An exposed protein surface that mixes arginine with tryptophan and leucine poses a chemical problem: a binder must cover greasy side chains without stranding the charges beside them. The target here is UPF0102 protein H3C38_18160 from Rhodospirillales, possibly just one domain of it, and the starting design is a helical minibinder of 85 residues. All structures are computed, and every binding verdict is a prediction drawn from a modelled interface, with nothing measured.

Target: MTAAARRRAERRGRWSETLCVWSLRLRGWRILARDFASGRGTGAGQVDIIAARWGVLAVIEVKARDTAADALAALSGRQRRRLLRGAEAFLRHRPDLAAHDLRFDLMLVTPGRWPIHVVDAWRDGG

Starting binder: EEMTEEEIIKENAKEFIELFEKAEDPEEFLRKVGIIAKAVAKQLPKKFVKKLIKKIAKESPKAAKVFEKAYAKAVEELEAEEEEQ

Co-folded model of the target and the binder:
């Protein structure tokens, strides 16, 4: 991979997240964290976006997929567990948010299109 | 915690200005601004978008001109699409 191609890929990643954050803020979501890392070292439990609105704490994964079904299929059980651990670590840093309803959402990003927010995309079995 | 209209405008304006200032590829940046402009033209009242542009202009007149131009083009395109349907 060339240096120019790597820089372009990095800019695309920042842009995708920026579009998601713009979309969320425009709908009243307060962005609490971006690229939150819960673990030490390997990035286990990393969360793309954590946002709050009307008593909901949404943990949001950004996926480059056209449909929610494809994005969910790409989201392994291991990754879901890592996201749950990331949410728990975030709440340890922010116990004031413990009363919020924890929810796991997806945001679908495709080139040339506005992000699609998939609310309550998956749940921990409980 | 939900954001107020004023907070939404402030934070999105700040982020747009930072992206404008950090842009390394002007052509790619302009294409991506077009995506934002089209989305806000479709989804938000013109009064809200004008407030956002005004907020951007207070700190970066150049960034505001870029956004405003993209927004005007998006509005024109949406009006043309409605006539063709």
């Amino acid at each position: 991979m060339t240096a120019a191609a790597r820089r372009r890929a990095e800019r695309r990643g920042r842009w995708s997240e920026t579009l998601c954050v713009w979309s969320l803020r425009l709908r009243g979501w307060r962005i609490l964290a971006r690229d939150f890392a819960s673990g030490r070292g390997t990035g286990a439990g990393q969360v793309d976006i954590i946002a709050a609105r009307w008593g909901v704490l949404a943990v949001i994964e950004v996926k480059a997929r056209d449909t929610a079904a494809d994005a969910l299929a790409a989201l392994s059980g291991r990754q879901r567990r890592r996201l749950l651990r990331g949410a728990e670590a975030f709440l340890r840093h922010r116990p004031d948010l413990a009363a919020h309803d924890l929810r796991f959402d997806l945001m679908l990003v495709t080139p040339g299109r506005w992000p699609i927010h998939v609310v309550d995309a998956w749940r921990d079995g409980g | 915690e939900e954001m107020t209209e004023e907070e939404i405008i402030k934070e999105n304006a700040k982020e747009f200005i930072e992206l404008f200032e950090k842009a390394e590829d002007p052509e790619e940046f302009l294409r991506k601004v077009g995506i934002i402009a089209k989305a806000v033209a479709k989804q938000l009242p013109k009064k809200f978008v004008k407030k956002l542009i005004k907020k951007i202009a207070k700190e970066s007149p150049k960034a505001a001109k870029v956004f405003e131009k993209a927004y005007a083009k998006a509005v024109e395109e949406l009006e043309a699409e409605e006539e063709e349907q």

Each mutant alters the binder and is compared with the running best, initially the starting design.

## Mutant 1: L44K

Q: Is L44K predicted to make the binder–target association less stable?

A: No, far more stable, and it becomes the running best. The loop leucine packs against target L26. Lysine keeps that contact and adds a hydrogen bond to the L26 backbone. It probably suits this spot because it combines a greasy stem with a hydrogen-bond donor.

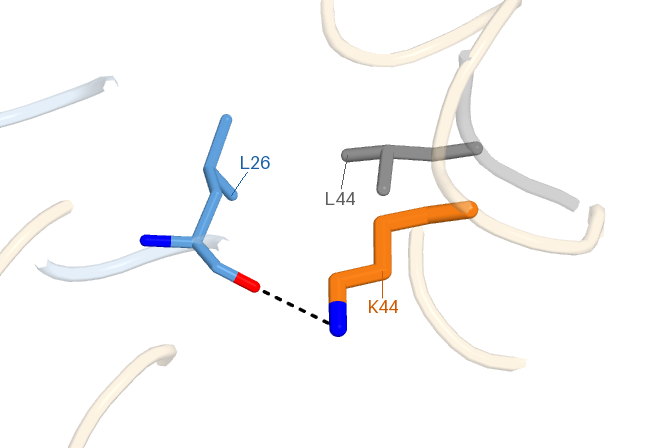
L44K beside target L26, with the old side chain gray, the new one orange and target residues blue. These views use one predicted model apiece and draw its polar contacts as dashes; the text follows the consensus of the predictions, so the two can differ.

## Mutant 2: F48L

Q: Would F48L be predicted to bind weaker than the running best, or stronger?

A: Weaker, most likely, so F48 stays. In helix 3, phenylalanine rests on target L26, whereas leucine makes no lasting contact. The shorter side chain apparently cannot reach.

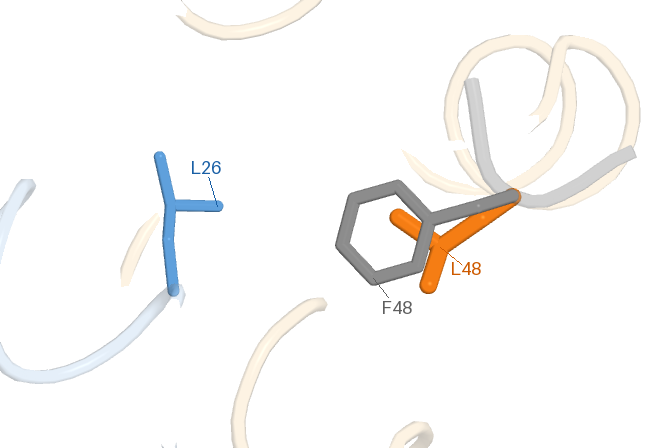
F48L with target L26.

## Mutant 3: V40F

Q: Should I expect V40F to boost binding?

A: No, expect a decline; V40 stays. Both side chains touch target W22 and L26 from helix 2, but binder I8 loses L26 and binder E1 loses hydrogen bonds. The ring may crowd a space that valine already fills.

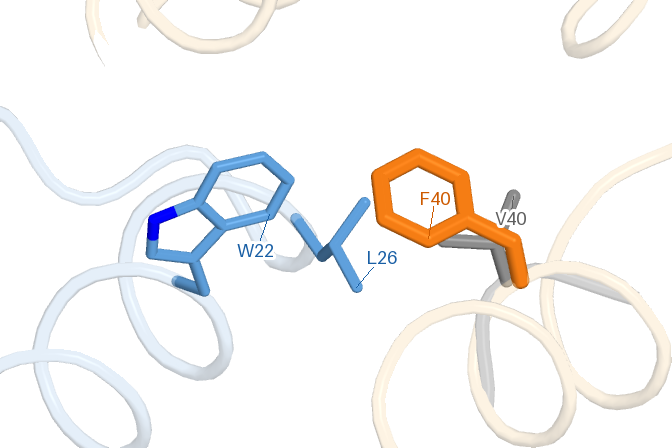
V40F with target W22 and L26.

## Mutant 4: I8D

Q: Does I8D make the modelled association less stable?

A: Yes, far less, and it is dropped. Isoleucine in helix 1 covers target R25 and L26; aspartate only grazes R25. A nearby positive charge seemingly cannot repay the loss of nonpolar packing.

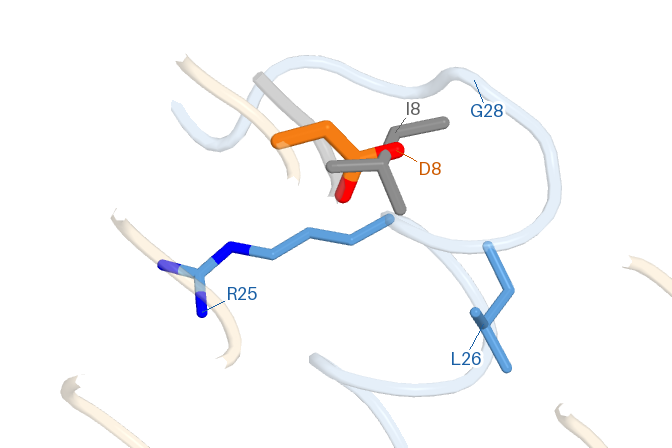
I8D with target R25, L26 and G28.

## Mutant 5: N12L

Q: Is N12L expected to bind weaker or stronger?

A: Probably neither, so N12 stays. This helix 1 asparagine packs against target W22 and R25 and hydrogen-bonds to R25. Leucine keeps the packing and trades the bond for contact with target L26, apparently an even exchange.

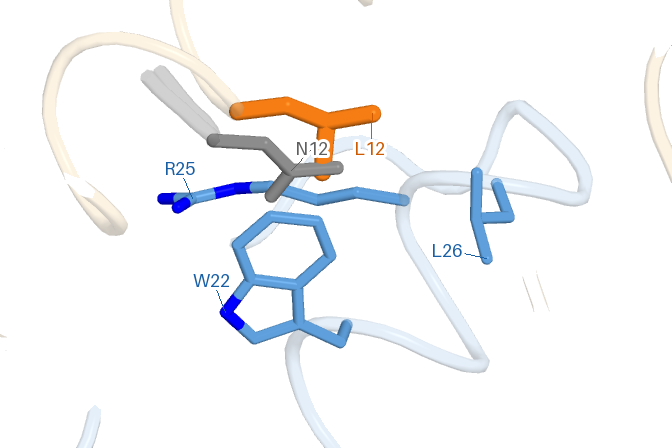
N12L with target W22, R25 and L26.

## Mutant 6: E2H

Q: Should I expect a boost from E2H?

A: No, expect no change; E2 stays. On the N-terminal loop, histidine loses glutamate's packing against target G28 and R53 but retains the hydrogen bonds to target R30 and W54. Negative charge looks dispensable here.

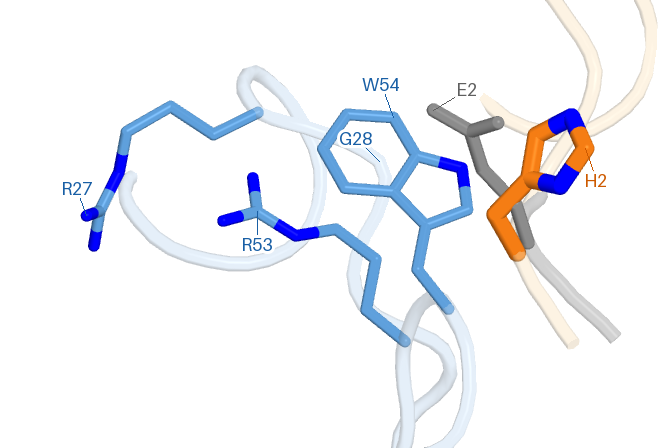
E2H with target G28, R53 and W54.

## Mutant 7: E2S/N12L

Q: Does E2S/N12L destabilize the predicted association?

A: No, stability is about the same, and neither mutation is kept. Serine still hydrogen-bonds to target W54, though the contacts with target G28 and R30 go. L12 again reaches target L26. Since N12L alone is neutral, position 2 seems to tolerate a small polar residue.

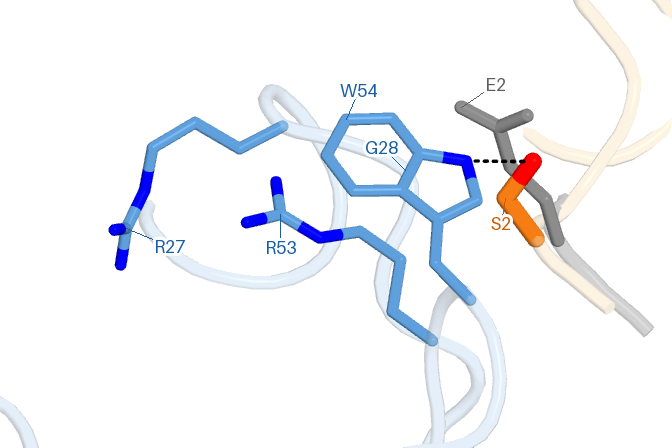
E2S with target G28, R53 and W54.

## Mutant 8: L19N

Q: Would L19N bind weaker or stronger in the model?

A: Stronger, most likely, and it joins L44K in the running best. The helix 1 leucine only brushes target W15 and T18. Asparagine settles against W15, while binder F29 gains contact with that ring and binder I36 loses it. A better fit around the tryptophan may explain the gain, as no new hydrogen bond appears.

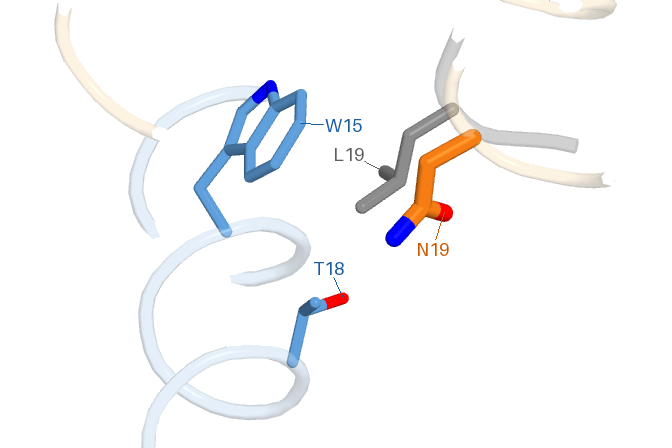
L19N with target W15 and T18.

## Mutant 9: E24Q

Q: Should I expect E24Q to improve binding?

A: No, expect no change; E24 stays. In the running best, this loop glutamate only skims target R11 and R14, and glutamine makes no steady contact. There is presumably little to lose.

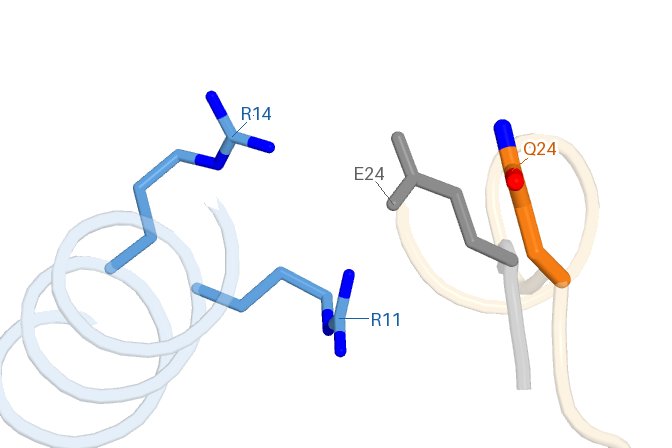
E24Q with target R11 and R14.

## Mutant 10: A39V

Q: Is the association predicted to be less stable with A39V?

A: Yes, so A39 stays. Either residue touches target W114 from helix 2, but with valine, binder V40 loses target W22 and L26, and binder K44 stops packing on L26. The branched side chain may prop the helix away.

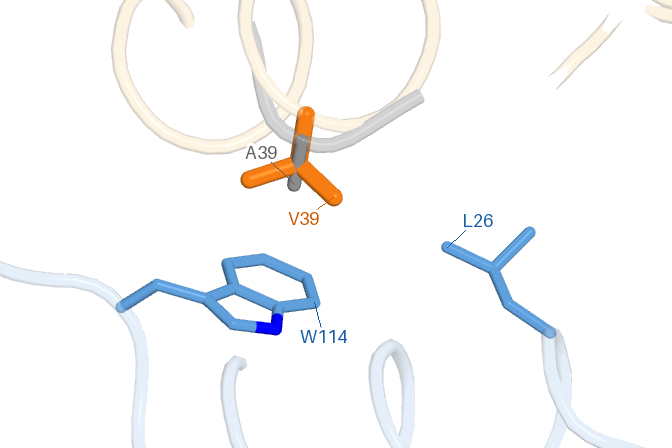
A39V with target L26 and W114.

## Mutant 11: E1W/E2W

Q: Is E1W/E2W predicted to bind weaker or stronger?

A: Weaker, most likely, and both mutations are dropped. W1 spreads over target R30, L32, R94, L97 and H100, but lacks glutamate's hydrogen bond to H100. W2 still packs on target W54 without hydrogen-bonding to it. The added packing may not repay the lost side-chain bonds, though neither mutation can be blamed alone.

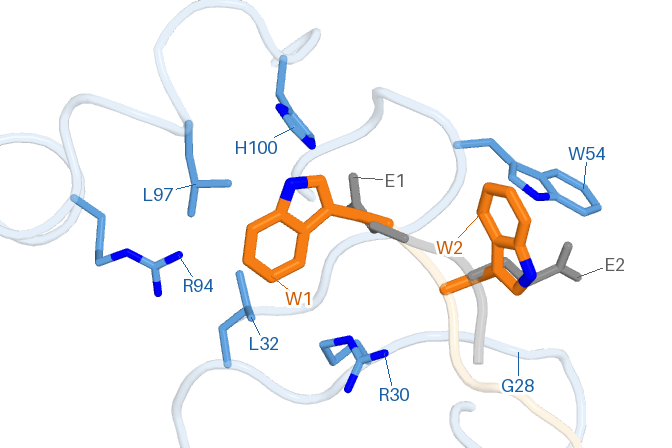
E1W/E2W with target R30, L32, W54, R94, L97 and H100.

## Mutant 12: E1L/N12Y

Q: Should I expect E1L/N12Y to boost binding?

A: No, expect a steep decline; neither is kept. L1 retains a backbone hydrogen bond to target R30 but loses target A52, R53 and H100. Y12 gains target L26 and a hydrogen bond to the target W22 backbone, while binder I8 loses L26 and binder V40 loses W22. A loosened terminus, crowding by tyrosine, or both could be responsible.

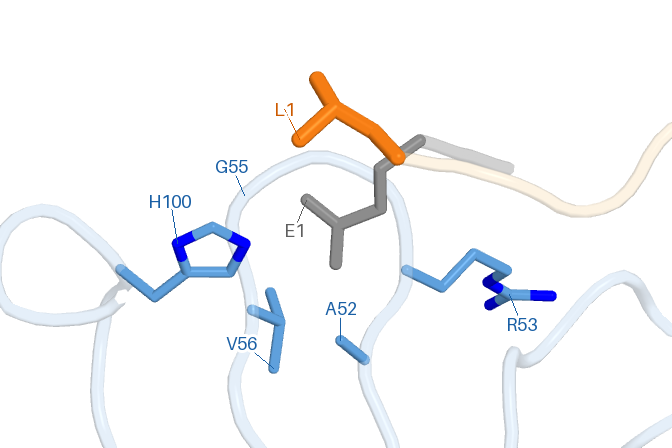
E1L with target A52, R53 and H100.

## Mutant 13: F16Y/K32Y

Q: Does F16Y/K32Y make the computed association less stable?

A: No, more stable, and both mutations enter the running best. In helix 2, lysine touches target W15, whereas tyrosine covers both W15 and target L19. In helix 1, Y16 has less contact with target W22 than phenylalanine does. Binder E24 and E28 also come to rest against target R11. The broader aromatic cover at 32 is a plausible cause, but neither mutation is tested alone.

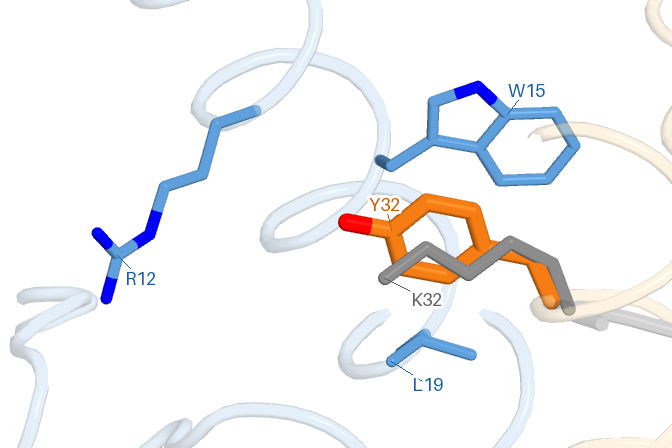
K32Y with target R12, W15 and L19.

## Mutant 14: L52M

Q: Would L52M be expected to bind weaker or stronger?

A: Roughly equally, so L52 stays. Both residues pack against target W22 from helix 3, suggesting that similarly sized nonpolar side chains do the same job.

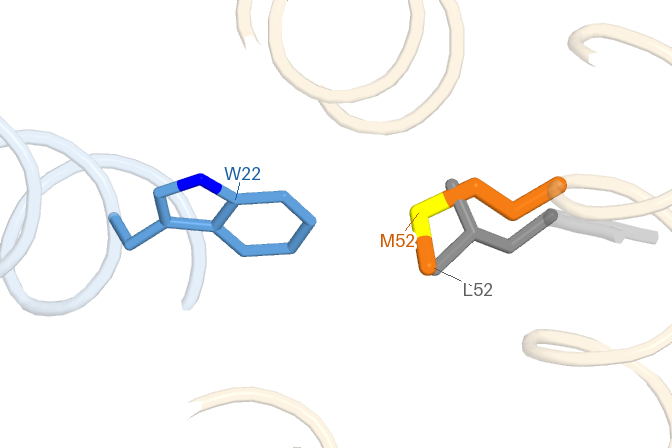
L52M with target W22.

## Mutant 15: E1Q

Q: Should I expect tighter binding from E1Q?

A: No, expect no change; E1 stays. Glutamine gives up target A52 and R53 but preserves the hydrogen bonds to target R30 and H100. Hydrogen bonding may matter more than charge at this terminus.

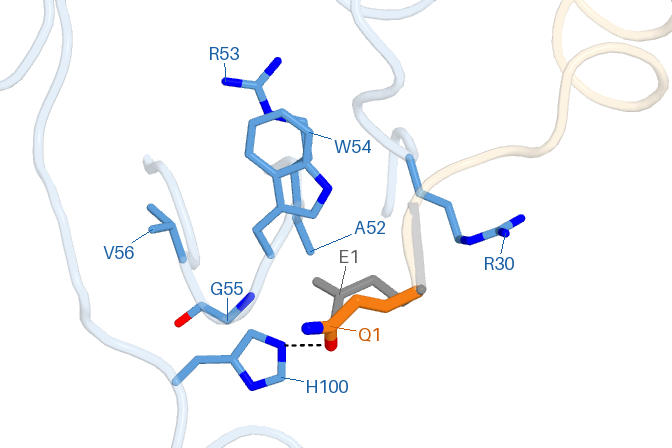
E1Q with target R30, A52, R53 and H100.

## Mutant 16: A39I

Q: Does A39I make the predicted association less stable?

A: Yes, and alanine stays. Isoleucine keeps target W114 and adds target L26, so the contacts do not explain the decline. Like valine, it branches close to the backbone, which may suit this helical position poorly.

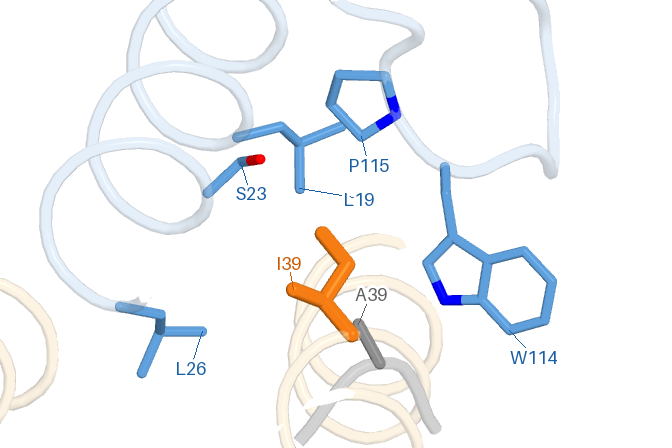
A39I with target L26 and W114.

## Mutant 17: E2Q

Q: Would E2Q bind weaker or stronger in the model?

A: Probably neither, so E2 stays. Glutamine loses target R53 but keeps target G28 and the hydrogen bond to target W54. Histidine and serine also keep that bond, which again suggests that polarity is enough.

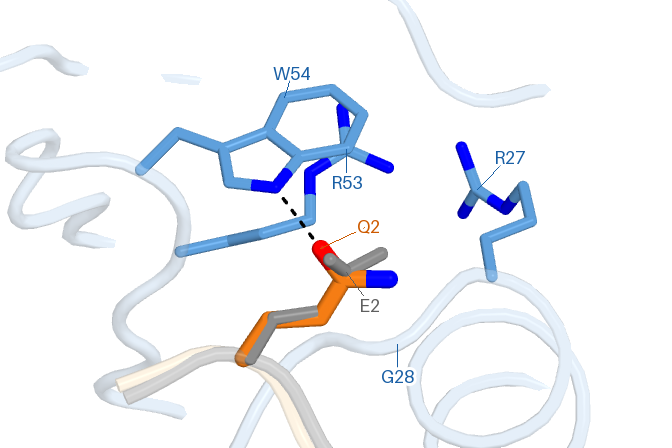
E2Q with target G28, R53 and W54.

## What this target wants

The best design overall carries F16Y/L19N/K32Y/L44K. It is predicted to bind far better than the start, with a confidently modelled interface.

Final binder: EEMTEEEIIKENAKEYIENFEKAEDPEEFLRYVGIIAKAVAKQKPKKFVKKLIKKIAKESPKAAKVFEKAYAKAVEELEAEEEEQ

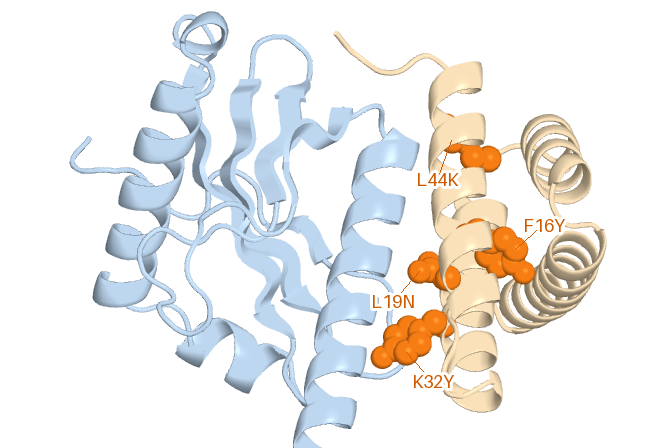
The final complex, with the target pale blue, the binder pale orange and side chains that differ from the start as orange spheres.

The predictions favor closely fitted nonpolar cover over target W22 and L26: binder I8, V40, F48, and leucine or methionine at 52. Beside that patch, they favor lysine at binder 44, which packs on target L26 and bonds to its backbone. Around target W15, they favor binder N19 and the Y32 introduced together with Y16. Against target W114, they favor a small residue at binder 39.

Polar groups complete the modelled interface. Binder E7 pairs with target R30, binder E15 with target R25 and R34, and binder E24 and E28 with target R11. Binder positions 1 and 2 appear to need hydrogen-bonding partners for target H100 and W54, though not necessarily charged ones.

The predictions disfavor aspartate at binder 8, a shorter side chain at 48, and added bulk at 39 or 40. They also disfavor paired tryptophans at the N-terminus, and leucine at 1 combined with tyrosine at 12. Touching more of this target does not by itself improve predicted binding.